# Mutations in a minibinder against a Salmonella enterica phage tail protein

The target is a phage tail protein from Salmonella enterica.

Target sequence: SPLTCTPALLNLLAYDRDISRFDGEPLELFRRRVAYAFVNARDAGSVEGFISIFERLGIGYVELLERQPGIDWDVIQVRVTDSQIATNTQLMIQIIRQYGRTCRRYQFEVITSEQ

Starting binder sequence: GPEKLYKRELSLKSEDGISRIRVSFIIDENGRVREARLRPQSENLDVALRLLRIGLETMRKAMAGESVDELLDEFERKVLKVLNQ

All structures and effects on binding described here are computed predictions, and none has been measured in the laboratory.

## L52->F

The mutation L52->F, in the binder's first helix, is expected to leave binding about the same. Leucine rests against target I85, while phenylalanine keeps that contact and also reaches T89, I93 and F108. This mostly hydrophobic patch appears to have room for a ring, but the wider contact brings no clear benefit, and L52 is retained.

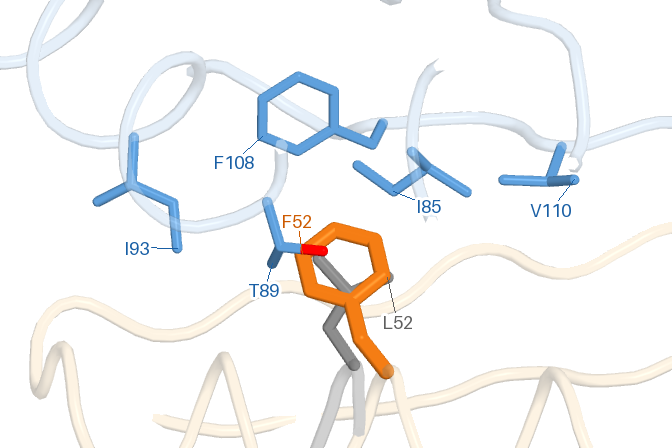
Binder L52->F beside target I85, T89, I93, F108 and V110, with the old side chain in gray, the new one in orange and target residues in blue. In every panel, a dashed line is a polar contact in that particular model; the text goes by what most predictions agree on, which may be fewer bonds.

## M59->E

Further along the same helix, M59->E is predicted to diminish binding. Methionine lies against target V110, whereas glutamate leaves V110 to touch T112 and form a hydrogen bond with it. The new bond probably does not repay the loss of a nonpolar contact and the cost of drawing a charge away from water. M59 stays.

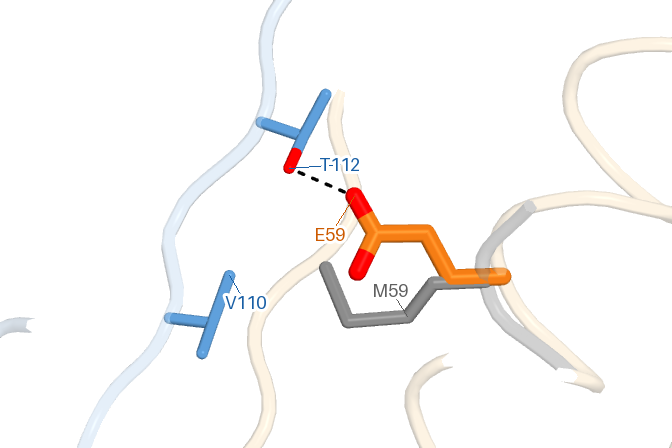
M59->E near target V110 and T112, with the old binder superimposed on the new pose.

## A36->K

The variant with A36->K, in the binder's third strand, is expected to be a much weaker binder. Alanine pairs with target T112 through a backbone hydrogen bond, and with lysine the complex has no reliable predicted arrangement. A long, charged side chain may not fit where the two backbones come so close. The mutation is dropped.

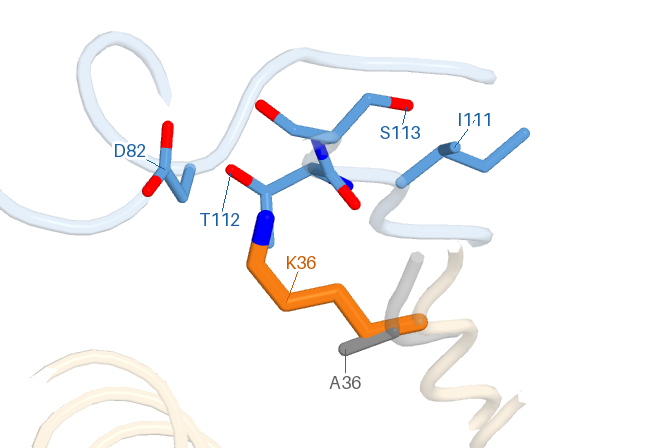
A36->K near target D82, I111, T112 and S113, with the variant superimposed on the earlier design's pose.

## E35->S

Predicted binding is essentially unchanged by E35->S, also in the third strand. Glutamate leans on target I111, while serine touches S113 instead. Elsewhere, binder R37 gains contact with target E109, and binder E43 with target R105. Neither the charge nor the length of glutamate seems essential here, but serine offers no advantage and is not adopted.

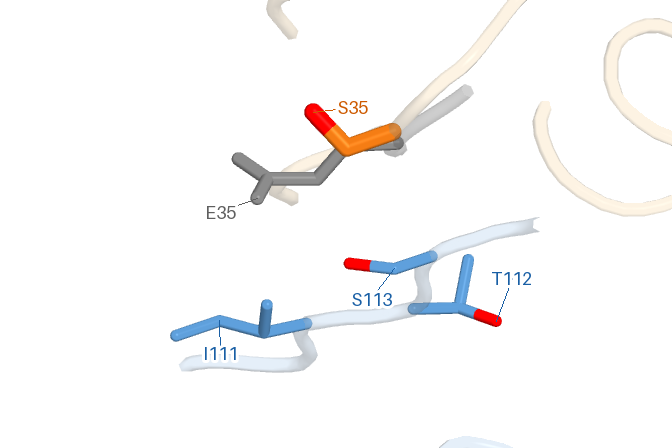
E35->S beside target I111, T112 and S113.

## A36->D

A36->D is expected to hurt binding severely. As with lysine, the binder can no longer be placed with confidence, so there is no dependable contact to compare with alanine's backbone bond to target T112. Since opposite charges give the same result, the likely problem is added bulk or charge of either sign in a tight space. Alanine is kept.

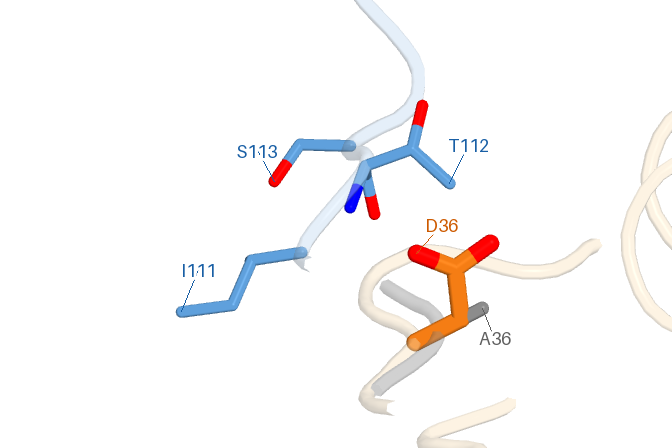
A36->D near target I111, T112 and S113, with the variant superimposed on the earlier design's pose.

## R37->Y

In the third strand, R37->Y is expected to reduce affinity. Arginine forms a salt bridge with target E109 and lies against I111, although it also sits near the like charge of target R79. Tyrosine keeps only the I111 contact. Binder E35 also shifts from target I111 to S113, and binder E43 meets target R105. The salt bridge appears to be worth more than relief from the repulsion, and R37 remains.

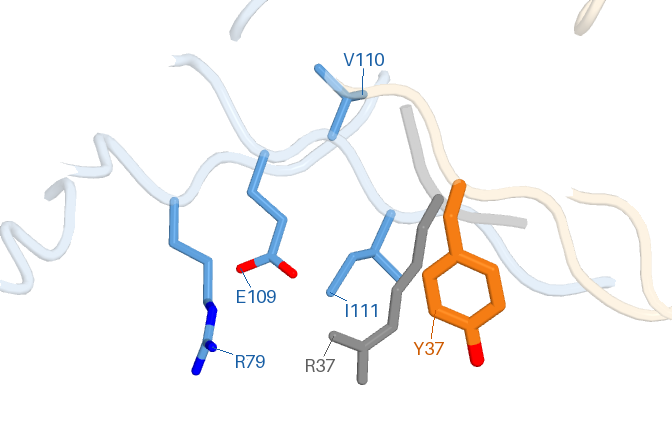
R37->Y among target R79, E109, V110 and I111.

## R34->F

R34->F makes little difference to predicted binding. This third-strand position holds target E114 through a backbone hydrogen bond, which phenylalanine forms just as arginine does. An interaction made by the main chain can survive a very different side chain, which probably explains the tolerance. The starting sequence is still the best design so far.

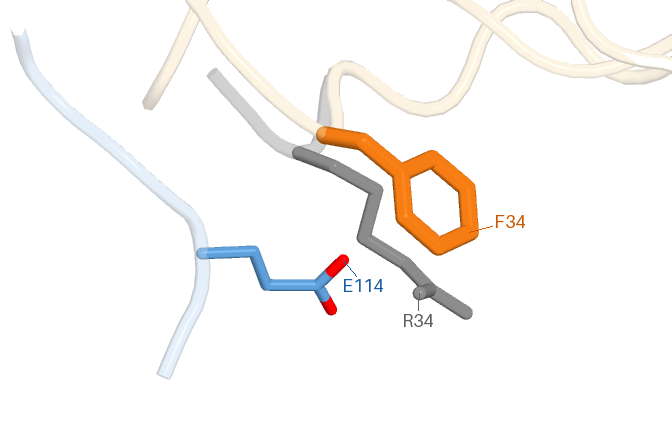
R34->F beside target E114.

## L56->F

L56->F, in the first helix, is predicted to boost binding. Leucine contacts target I85 and V110, while phenylalanine gives up V110 and spreads across D82, I85 and A86 on the target's helix. The flat ring plausibly covers this surface more fully, with the small A86 leaving it room. Binder Q41 also gains contact with target V75, and binder E43 with target R105, so the benefit may not be entirely local. This variant becomes the best design so far.

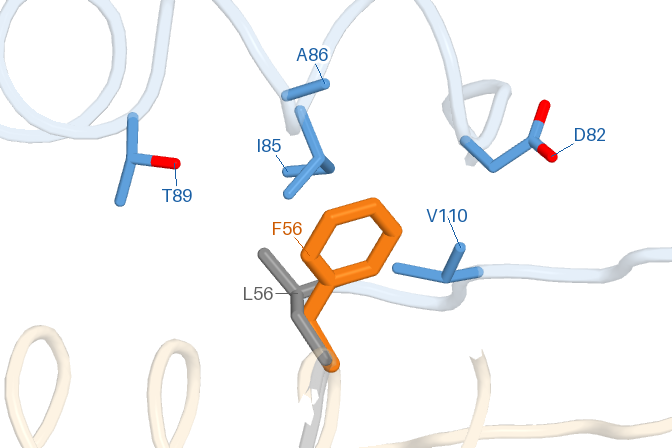
L56->F among target D82, I85, A86, T89 and V110.

## L72->F

Adding L72->F to the F56 design has no appreciable predicted effect on binding. The position lies in the binder's second helix, and neither side chain makes a lasting contact with the target. A hydrogen bond appears between binder R53 and target Q90, but brings no evident gain. The mutation is not carried forward.

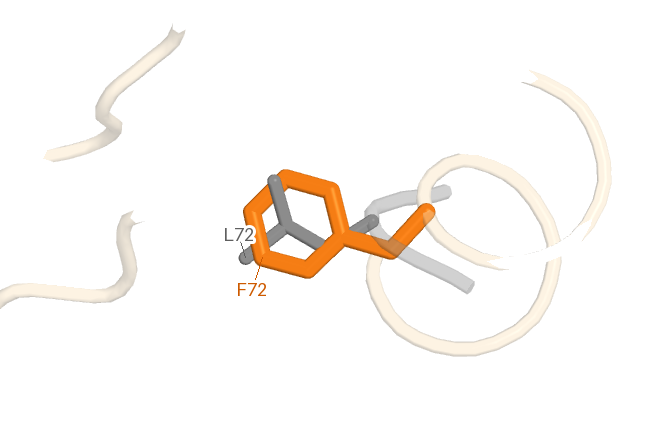
L72->F, with no target residue near enough to be drawn.

## Q41->E

Predicted binding is much weaker with Q41->E. In the best design so far, this third-strand glutamine touches target V75 and Q107 and hydrogen-bonds to Q107. Glutamate preserves the Q107 interactions and adds a salt bridge with target R105, but loses V75. A neutral amide may suit the space beside the nonpolar valine better than a carboxylate does, even with a positive partner nearby. Q41 is retained.

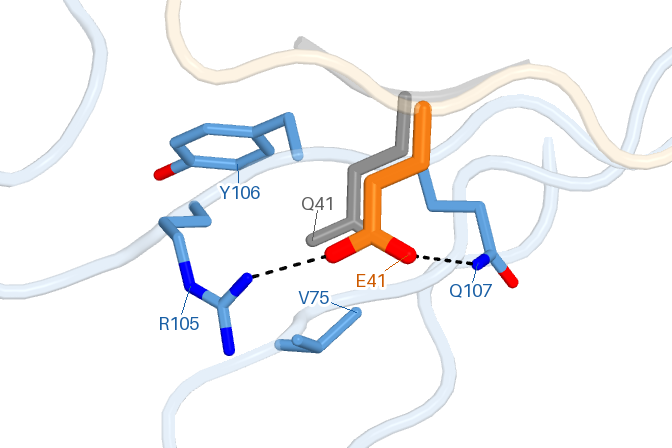
Q41->E among target V75, R105, Y106 and Q107.

## E35->Q

E35->Q is expected to reduce affinity sharply. Glutamine keeps glutamate's contact with target I111 and adds a hydrogen bond to S113, while binder L38 loses its packing against target V110. That loss could reflect a shift in the paired strands, but the contacts do not readily explain so large an effect. Removing the charge is unlikely to be the whole cause, since serine is tolerated in the starting design. E35 stays.

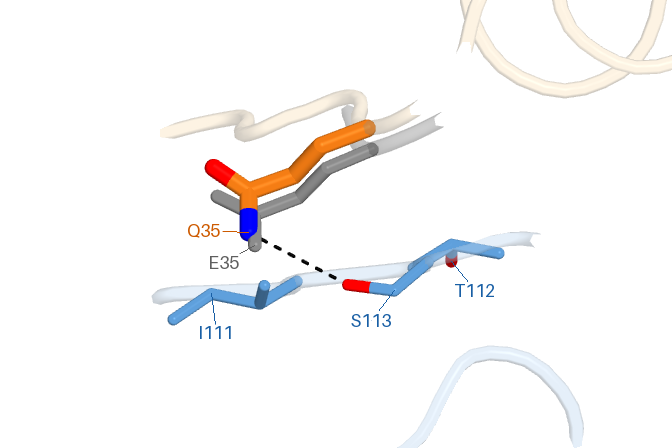
E35->Q beside target I111, T112 and S113.

## M59->R

M59->R is predicted to diminish binding greatly. Methionine's contact with target V110 gives way to a complex with no trustworthy pose. Together with the glutamate variant, this suggests that the site prefers a nonpolar side chain to either charge, despite the acidic target residues D82 and E114 in the vicinity. Methionine is kept.

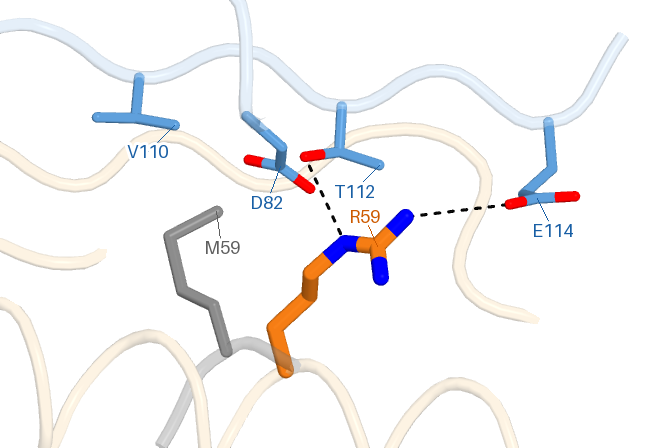
M59->R near target D82, V110, T112 and E114.

## L38->W

With L38->W in the third strand, the design is expected to be a weaker binder. Tryptophan maintains both of leucine's interactions with target V110, a backbone hydrogen bond and side-chain packing. However, binder L52 loses contact with target I85. The large indole may crowd the space between the binder's strand and helix and disturb its neighbors. L38 is retained.

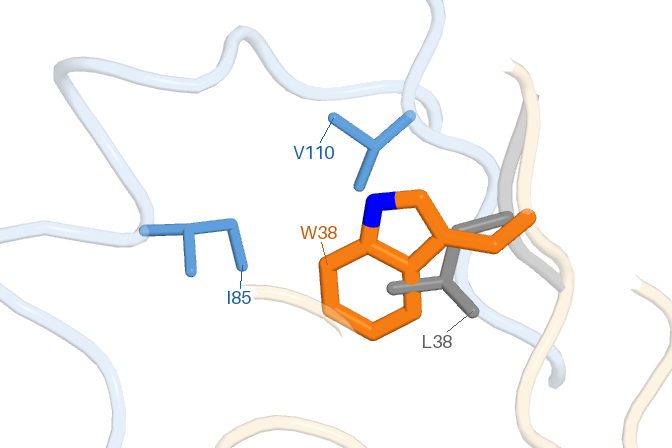
L38->W beside target I85 and V110.

## R39->N

R39->N is expected to enhance affinity. Arginine at this third-strand position lies across target Q107 and E109 and forms a salt bridge with E109. Asparagine still touches both and replaces the salt bridge with hydrogen bonds to each. A short amide seems to match this polar pair well and has less flexibility to lose on binding, while binder R37 remains available to balance the target's charge. The best design so far now carries F56 and N39.

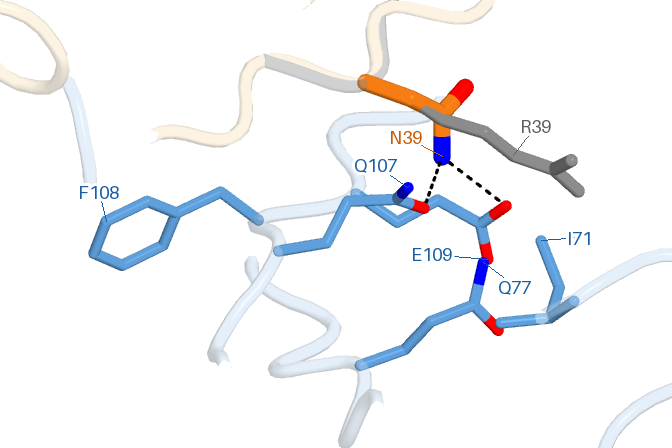
R39->N among target I71, Q77, Q107, F108 and E109.

## L45->F

In the first helix, L45->F is expected to hurt binding. Leucine touches target I96 and R97 in the best design so far, and phenylalanine keeps both while adding I93. The contacts alone do not account for the decline, though a rigid ring may fit this stretch of the target's helix less comfortably than leucine. The mutation is set aside.

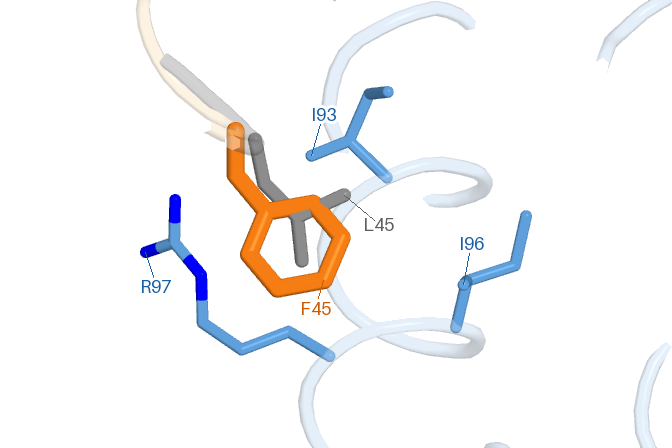
L45->F beside target I93, I96 and R97.

## Q41->T

The Q41->T variant has far weaker predicted binding. Threonine still touches and hydrogen-bonds to target Q107, but no longer reaches V75. In addition, binder N39 loses its hydrogen bond to Q107, and binder R37 packs less against target E109. Both replacements of Q41 keep Q107 and lose V75, which suggests that glutamine's combination of reach and neutrality matters. Glutamine stays.

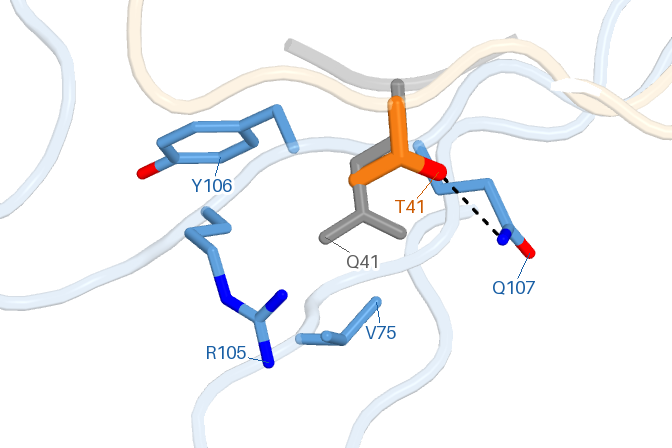
Q41->T among target V75, R105, Y106 and Q107.

## P40->V

P40->V, in the third strand, is expected to help binding. In the best design so far, proline forms a backbone hydrogen bond with target F108 and packs against it. Valine keeps the bond but not the packing, so the contacts do not explain the gain. One possibility is better strand geometry, since valine favors beta structure and has the backbone NH that proline lacks. The mutation is carried forward.

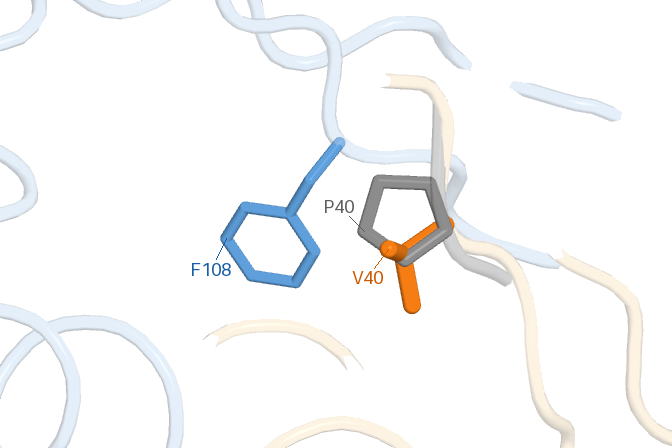
P40->V beside target F108.

## The final design

The best design overall combines L56->F, R39->N and P40->V. It is expected to be a much stronger binder than the starting design, and its interface is predicted with confidence.

Final binder sequence: GPEKLYKRELSLKSEDGISRIRVSFIIDENGRVREARLNVQSENLDVALRLLRIGFETMRKAMAGESVDELLDEFERKVLKVLNQ

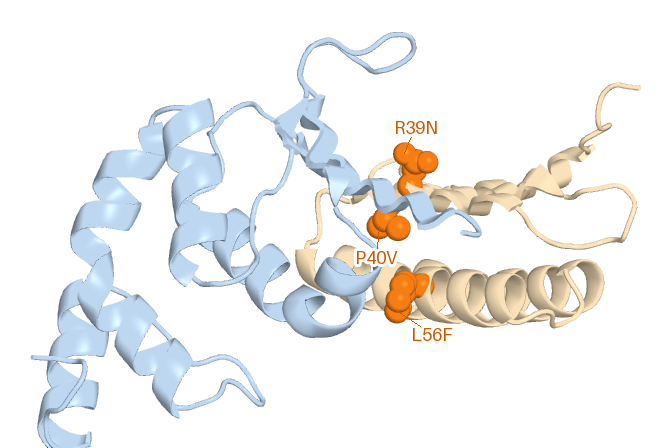
The whole final complex, with the target in pale blue, the binder in pale orange and the side chains that differ from the start as orange spheres.

## What this target wants from a binder

The predictions favor a binder strand that pairs with the target's strand, with backbone hydrogen bonds from binder positions 34, 36, 38 and 40 to target E114, T112, V110 and F108. Along it, they favor a small alanine at 36, leucine over tryptophan at 38 and valine over proline at 40, while 34 also accepts an aromatic ring. On the strand's other face, the preferred binder residues are arginine at 37 for a salt bridge with target E109, asparagine at 39 for hydrogen bonds to target Q107 and E109, and glutamine at 41 to span target V75 and Q107.

The binder's first helix supplies the complementary nonpolar surface. Binder L45, L49 and L52 cover the target's helix from I85 to R97, F56 rests on target D82, I85 and A86, and M59 and M63 cover the stretch from target V110 to E114. Extra aromatic bulk is predicted to help at 56, make no difference at 52 and hurt at 45.

The predictions argue against charged residues at binder positions 36 and 59, tyrosine at 37, glutamate or threonine at 41, and glutamine at 35. An added hydrogen bond or salt bridge is not enough to improve predicted binding at 35, 41 or 59, where each comes with the loss of a nonpolar contact.